The target was an ACT domain-containing protein from Eubacteriales.

Target sequence: MSIKQVSIFIENATGQLADVTKFIADNNINLRALCIADSQDFGIVRIICENPENTVETLSDAGFVTKITEVFAVELTDEAGSLSKALRVLADAGVEVEYTYAFLSTKKNATAYMIFRVDDNEKAIKALTDKNINIISQTDIF

Starting nanobody, numbered sequentially: EVQLVESGGGLVQAGGSLRLSCVASGITLEGSALAWYRQPPGNERDWVATIYGTSTKYADSVKGRFTVSRDNAKNTLYLQMNSLEPEDTATYYCWDIFDNIWGQGTLVTVSS

Computed backbone of the complex, before any changes:
């Protein structure tokens, strides 16, 4: 059960991140999460938003280069070691985590959602669900 | 299976030219952000060029000599290298930035 992440290419130039985030705000695109991957030469802004296909269309019409990436989300409870447990499960299953980032759940009793990009989504989701770790769908996030 | 495969490397004299190719399978290069990197012997991997949308960017060391291009119909990324110098000797890698997929590299050796 995957989540559609929108990835946005930006040049490594002053003000590029501010320009992208202003464009997102001006177009009333509601973000649940944002993560930035940066190198010396360019950056990638990664967002989780409600309508990823419409968001890509809006960004593309404005000249941004974008792609939808399949990721998954894990619900972490307010228990010590919840993240560490999830990472251990993935490691024991031989799943490589490329990146992860967090955002707060809107549910009253949840603490955070973690977005994961891994080398094998199916293997990762199976390993986590076998250990009763909750996987969140696109619709459940919004 | 997703793969990027580079070709076109070889031995060339200083001042010469080579064209590198990077053929993609399992992913579509159209619409993506793509780059060439190179790793000189005994050194770290260095950025060479990037293509995204209709824009291209180049490292200062190759600007004016190298040209990156994309043929969407062939799902292939190219690097045209002109006026080669011994300092251009390296293994050249293509990279799909969004999907984080690297090729295995092709060796270019420029003799003086």

All structures and binding effects described here were computed, and none was measured.

The first mutant carried isoleucine in place of the binder's Gly31 and was classified as neutral for predicted affinity. This CDR1 position only grazed the target's Val65 and Thr66, with or without a side chain. The binder's Ile97 gained contact with the target's Phe9, to no evident benefit. The starting design remained the template, the best design so far and the basis for the next mutant.

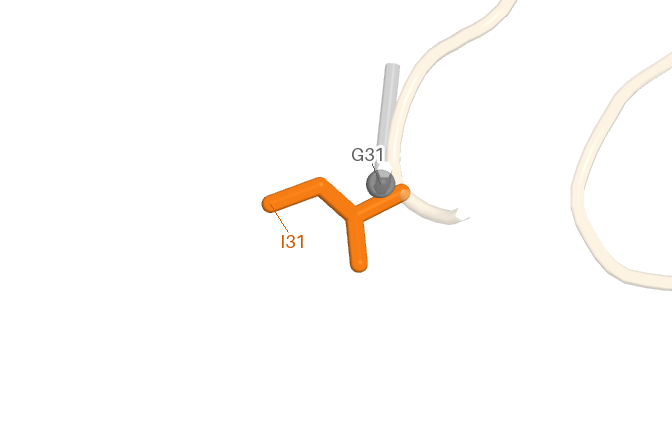
Isoleucine in place of Gly31, with no target residue near enough to draw; close-ups show old side chains in gray, new ones in orange and target residues in blue. Dashes in these pictures mark polar contacts in a single prediction; the text counts only contacts that most of the models share.

With serine in place of Thr28, predicted affinity stood level with the template's. Neither residue at this CDR1 position made lasting contact with the target, so the lost methyl group probably had no binding role. The template was unchanged.

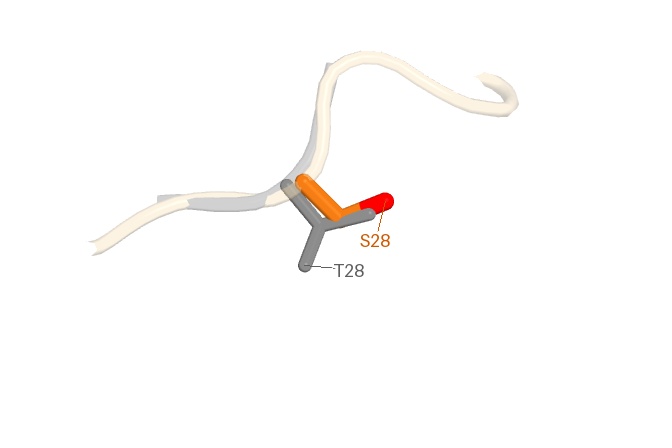
Serine in place of Thr28, with no target residue close enough to appear.

Phenylalanine in place of Gly31, together with proline in place of Gly53, made the binder stick much less tightly in the prediction. Both glycines had lain at the fringe of the interface near the target's Val65, and the mutant could not be placed reliably on the target. The ring may have been too bulky, or proline may have denied CDR2 a backbone shape that glycine allowed. Their effects could not be separated, and both were dropped.

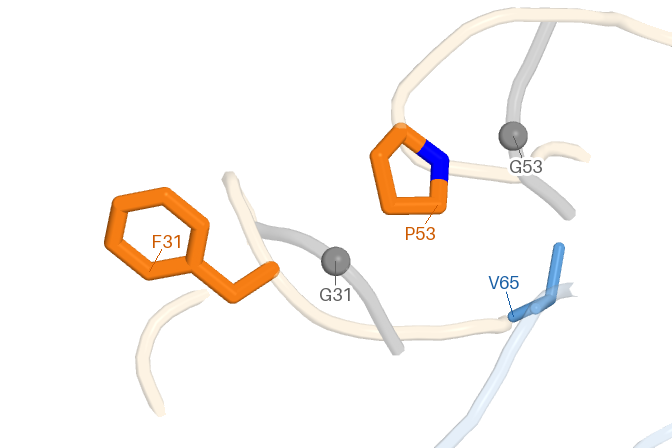
Phenylalanine in place of Gly31 and proline in place of Gly53, with the target's Val65.

In the mutant with phenylalanine in place of Tyr52, modelled binding was about as strong as the template's. The CDR2 tyrosine had rested against the target's Phe9, Glu11 and Val65 and hydrogen-bonded to Glu11. Phenylalanine kept the packing without the hydrogen bond, suggesting that the ring mattered more than the hydroxyl. The template kept tyrosine.

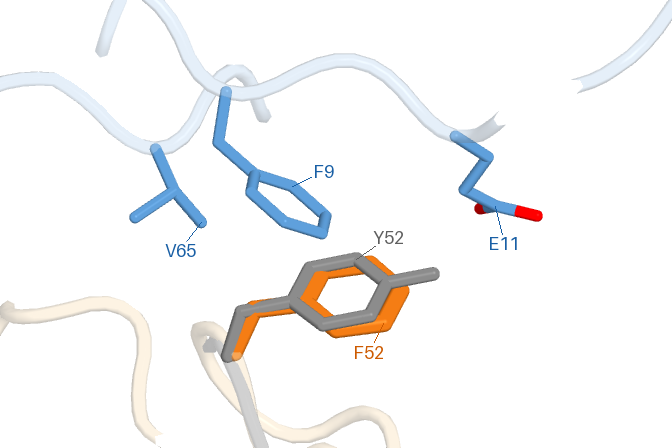
Phenylalanine in place of Tyr52, beside the target's Phe9, Glu11 and Val65.

Arginine in place of Tyr52, combined with tyrosine in place of Asn100, was predicted to reduce affinity. Arginine formed a salt bridge with the target's Glu11 and still lay against Phe9, but lost Val65. In CDR3, the new tyrosine packed against the target's Glu98 and Tyr99, where asparagine had only brushed Glu98. An exposed salt bridge may have been poor compensation for the ring at position 52, although either mutation could have been responsible. Neither was kept.

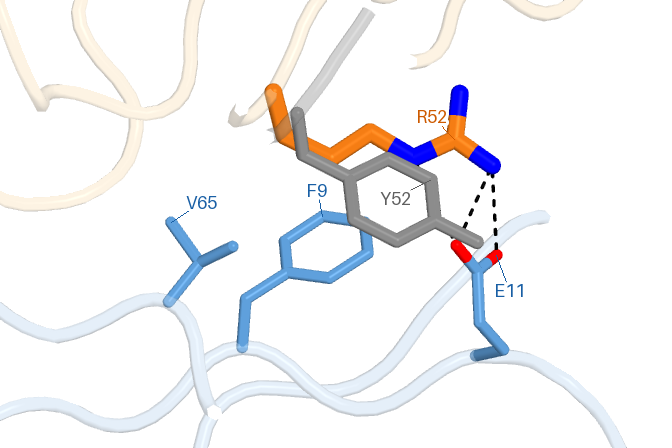
Arginine in place of Tyr52, with the target's Phe9, Glu11 and Val65.

When the binder carried tryptophan in place of Tyr52, its predicted affinity rose. Like phenylalanine, tryptophan packed against the target's Phe9, Glu11 and Val65 without a hydrogen bond to Glu11. Its broader ring system plausibly covered this largely nonpolar patch more fully. This mutant became the template.

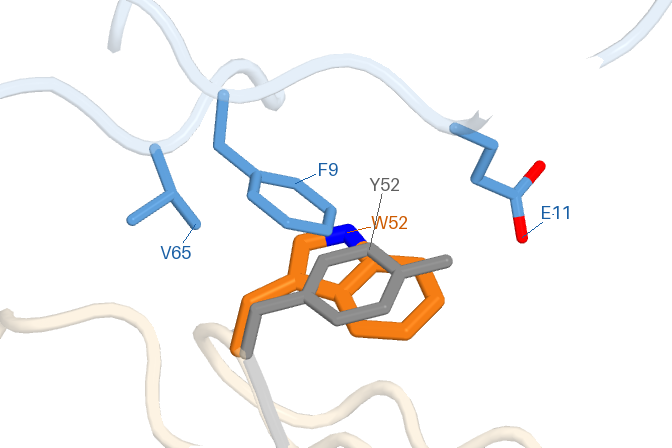
Tryptophan in place of Tyr52, against the target's Phe9, Glu11 and Val65.

The next mutant paired serine in place of Thr28 with leucine in place of Phe98, and was classified as enhancing predicted affinity. Ser28 again stayed clear of the target. In CDR3, Phe98 had sat among the target's Ser7, Ile8, Phe9, Ile44, Val65, Thr66 and Lys67, and leucine retained all but Ile8. The binder's Lys57 also gained a salt bridge to the target's Glu11. Since Ser28 alone had been neutral earlier, leucine was the likelier cause, perhaps fitting this hollow more comfortably than a rigid ring. Both mutations entered the template.

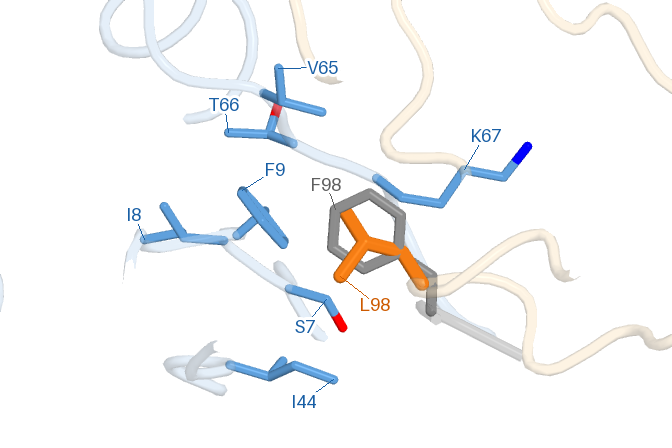
Leucine in place of Phe98, among the target's Ser7, Ile8, Phe9, Ile44, Val65, Thr66 and Lys67.

With valine in place of Leu98, computed affinity fell far below the template's. Of leucine's partners on the target, valine kept only Lys67. The binder also shifted, and its framework Trp47 lost contact with the target's Asp41. Shorter and branched close to the backbone, valine apparently could not reach the nonpolar surface of Phe9, Ile44 and Val65. Leucine stayed.

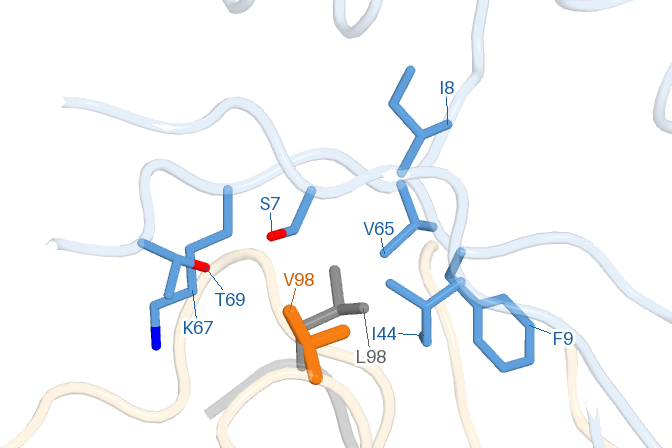
Valine in place of Leu98, with the target's Ser7, Ile8, Phe9, Ile44, Val65, Lys67 and Thr69.

Tyrosine in place of Leu98 made the binder hold the target much less tightly in the model. Leucine's snug seating gave way to a complex with no dependable arrangement. Phenylalanine had been accommodated here, so the ring alone was an unlikely explanation. The added hydroxyl may have crowded the hollow or been buried without a partner. The mutation was discarded.

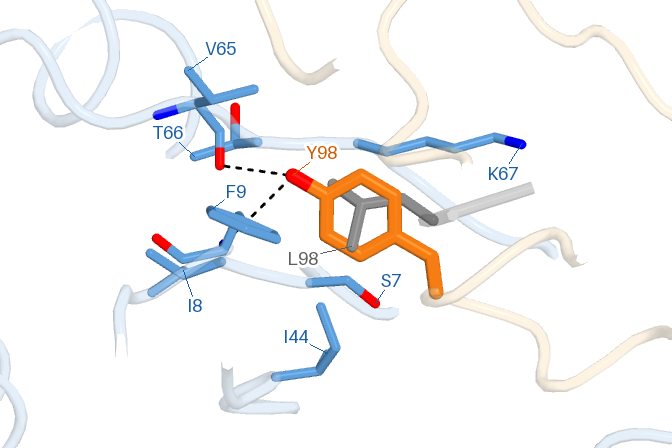
Tyrosine in place of Leu98, with the target's Ser7, Ile8, Phe9, Ile44, Val65, Thr66 and Lys67.

In the mutant with glycine in place of Ala33 and proline in place of Leu98, predicted binding was far weaker than the template's. Both original residues had touched the target's Phe9, Ala33 doing so from CDR1, and no trustworthy binding position emerged without them. Glycine removed a packing methyl group, while proline lacked leucine's reach and constrained the backbone. Either could have done the damage, and neither was retained.

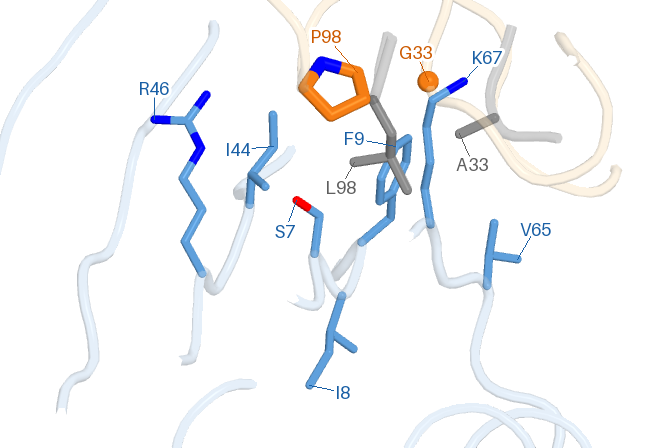
Glycine in place of Ala33 and proline in place of Leu98, with target residues including Phe9, Ile44 and Val65.

A mutant with phenylalanine in place of Ser32, lysine in place of Ala33 and tyrosine in place of Trp52 was predicted to lose much of the template's affinity. Ser32 had skimmed the target's Val65, while Ala33 and Trp52 had both pressed on Phe9. The mutant's placement was too uncertain to assign contacts. Tyrosine had supported binding before, which cast more suspicion on the enlarged CDR1 residues, including a long, charged lysine beside Phe9. The template stood.

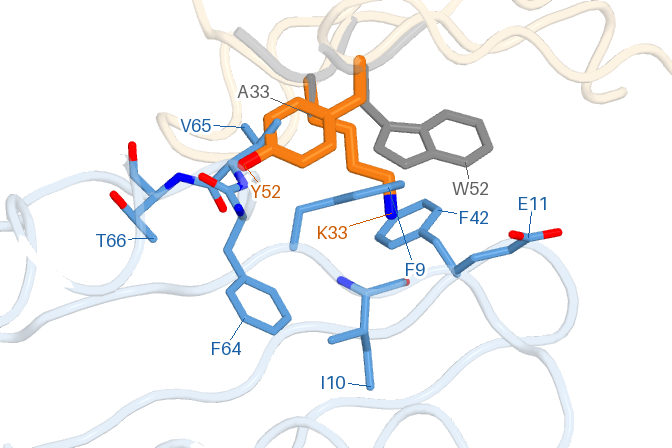
Lysine in place of Ala33 and tyrosine in place of Trp52, overlaid on the template's pose, with target residues including Phe9, Glu11, Phe42 and Val65.

When the binder carried aspartate in place of Ser32, its expected affinity held steady. Where serine had scarcely reached the target's Val65, aspartate lay against Lys67 and formed a salt bridge with it, as did the binder's Asp96. The binder's Asp99 had paired with that lysine from the start, so further negative charge may have had little to add. The mutation was not adopted on its own.

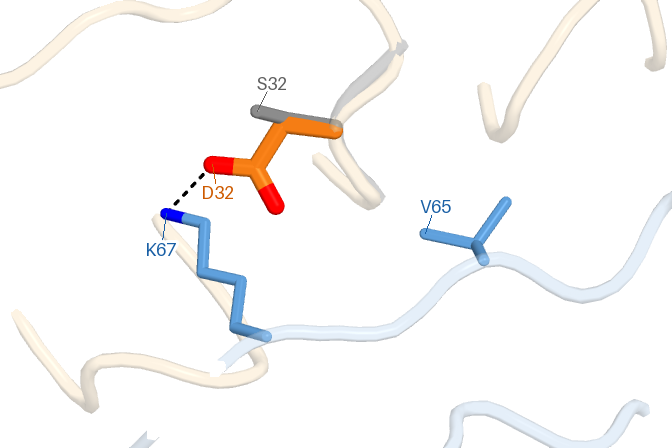
Aspartate in place of Ser32, near the target's Val65 and Lys67.

Another mutant combined aspartate in place of Ser32, isoleucine in place of Trp95 and threonine in place of Asp96, and was classified as raising predicted affinity. Asp32 touched the target's Lys67, this time without a salt bridge. In CDR3, Ile95 gave up tryptophan's contact with the target's Phe42, and position 96 had no steady partner before or after. The framework's Tyr37 came to rest against the target's Asp41. Removing bulk may have let the framework settle closer, but the contacts did not clearly explain the gain, and no single mutation could be credited. All three joined the template.

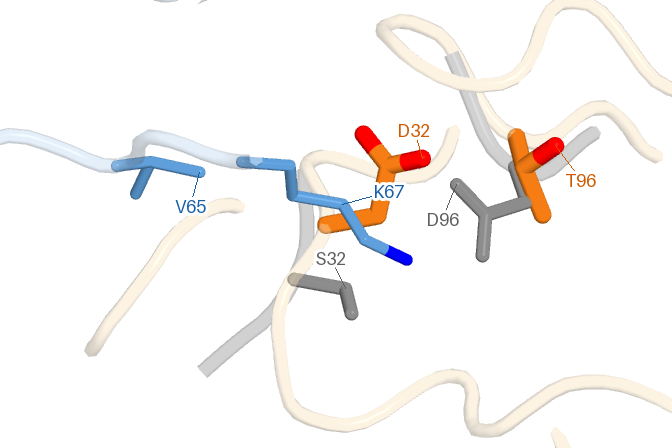
Aspartate in place of Ser32 and threonine in place of Asp96, with the target's Val65 and Lys67.

With valine in place of Ile97, predicted affinity was on a par with the template's. Valine preserved this CDR3 residue's packing against the target's Phe9, Phe42 and Ile44, although the binder's Tyr37 no longer packed against Asp41. Shortening the side chain seemed far less costly here than at neighbouring position 98. The template kept isoleucine.

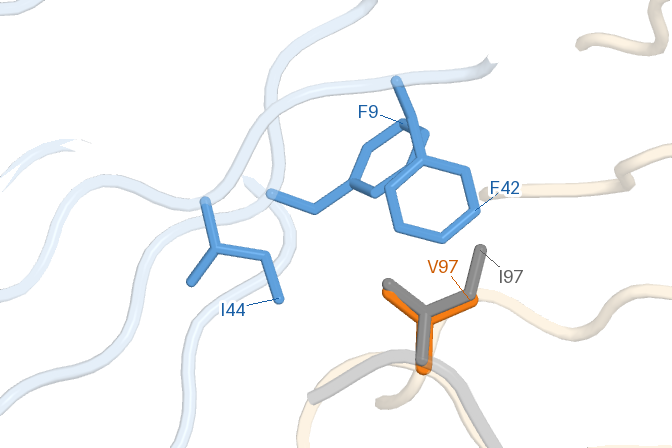
Valine in place of Ile97, against the target's Phe9, Phe42 and Ile44.

Phenylalanine in place of Asp32, along with serine in place of Thr50, left the binder gripping far less tightly in the prediction. Phe32 lost the target's Lys67 and only skirted Val65. In CDR2, Ser50 gave up threonine's packing on Phe9 and hardly met Phe42. The binder's Tyr37 also lost its hydrogen bond and packing with the target's Asp41. An ill-fitting ring, a missing methyl group or both could have been at fault, and neither mutation was kept.

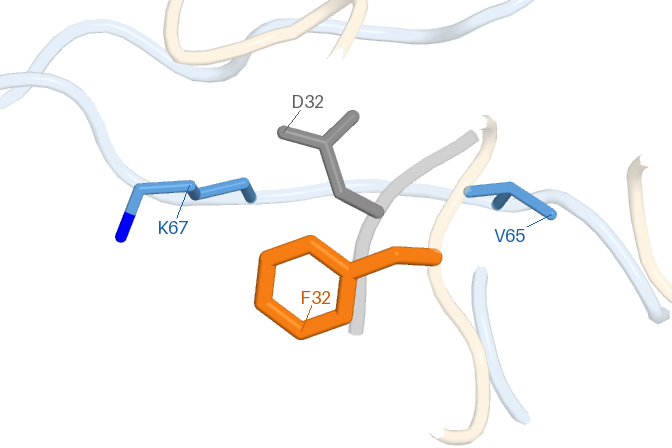
Phenylalanine in place of Asp32, with the target's Val65 and Lys67.

The best design overall therefore carried Ser28, Asp32, Trp52, Ile95, Thr96 and Leu98. It was predicted to bind far better than the starting nanobody, with a confidently modelled interface.

Final sequence: EVQLVESGGGLVQAGGSLRLSCVASGISLEGDALAWYRQPPGNERDWVATIWGTSTKYADSVKGRFTVSRDNAKNTLYLQMNSLEPEDTATYYCITILDNIWGQGTLVTVSS

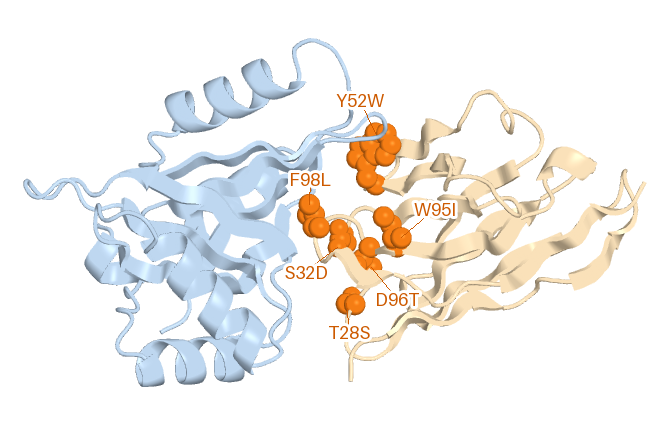
The whole final complex, with the target in pale blue, the binder in pale orange and side chains that differ from the start as orange spheres.

The predictions favored close nonpolar packing around the target's Phe9, which was met by the binder's Ala33, Thr50, Trp52, Ile97 and Leu98. Position 98 was especially demanding: leucine appeared best, phenylalanine was workable, and valine and tyrosine were strongly disfavored. Position 52 did best with the broad ring of tryptophan and needed no hydrogen bond to the target's Glu11, while position 97 accepted isoleucine or valine.

Polar contacts bordered this core, with the binder's Asp99 paired to the target's Lys67, Tyr37 hydrogen-bonded to Asp41 and Asn100 to Glu98. Extra salt bridges brought no dependable predicted gain, and Ile95 with Thr96 was favored only as tested alongside Asp32. On evidence from combined mutations alone, the predictions also argued against phenylalanine at 31 or 32, proline at 53 or 98, arginine at 52 with tyrosine at 100, and replacing the small residues at 33 and 50 that packed against Phe9.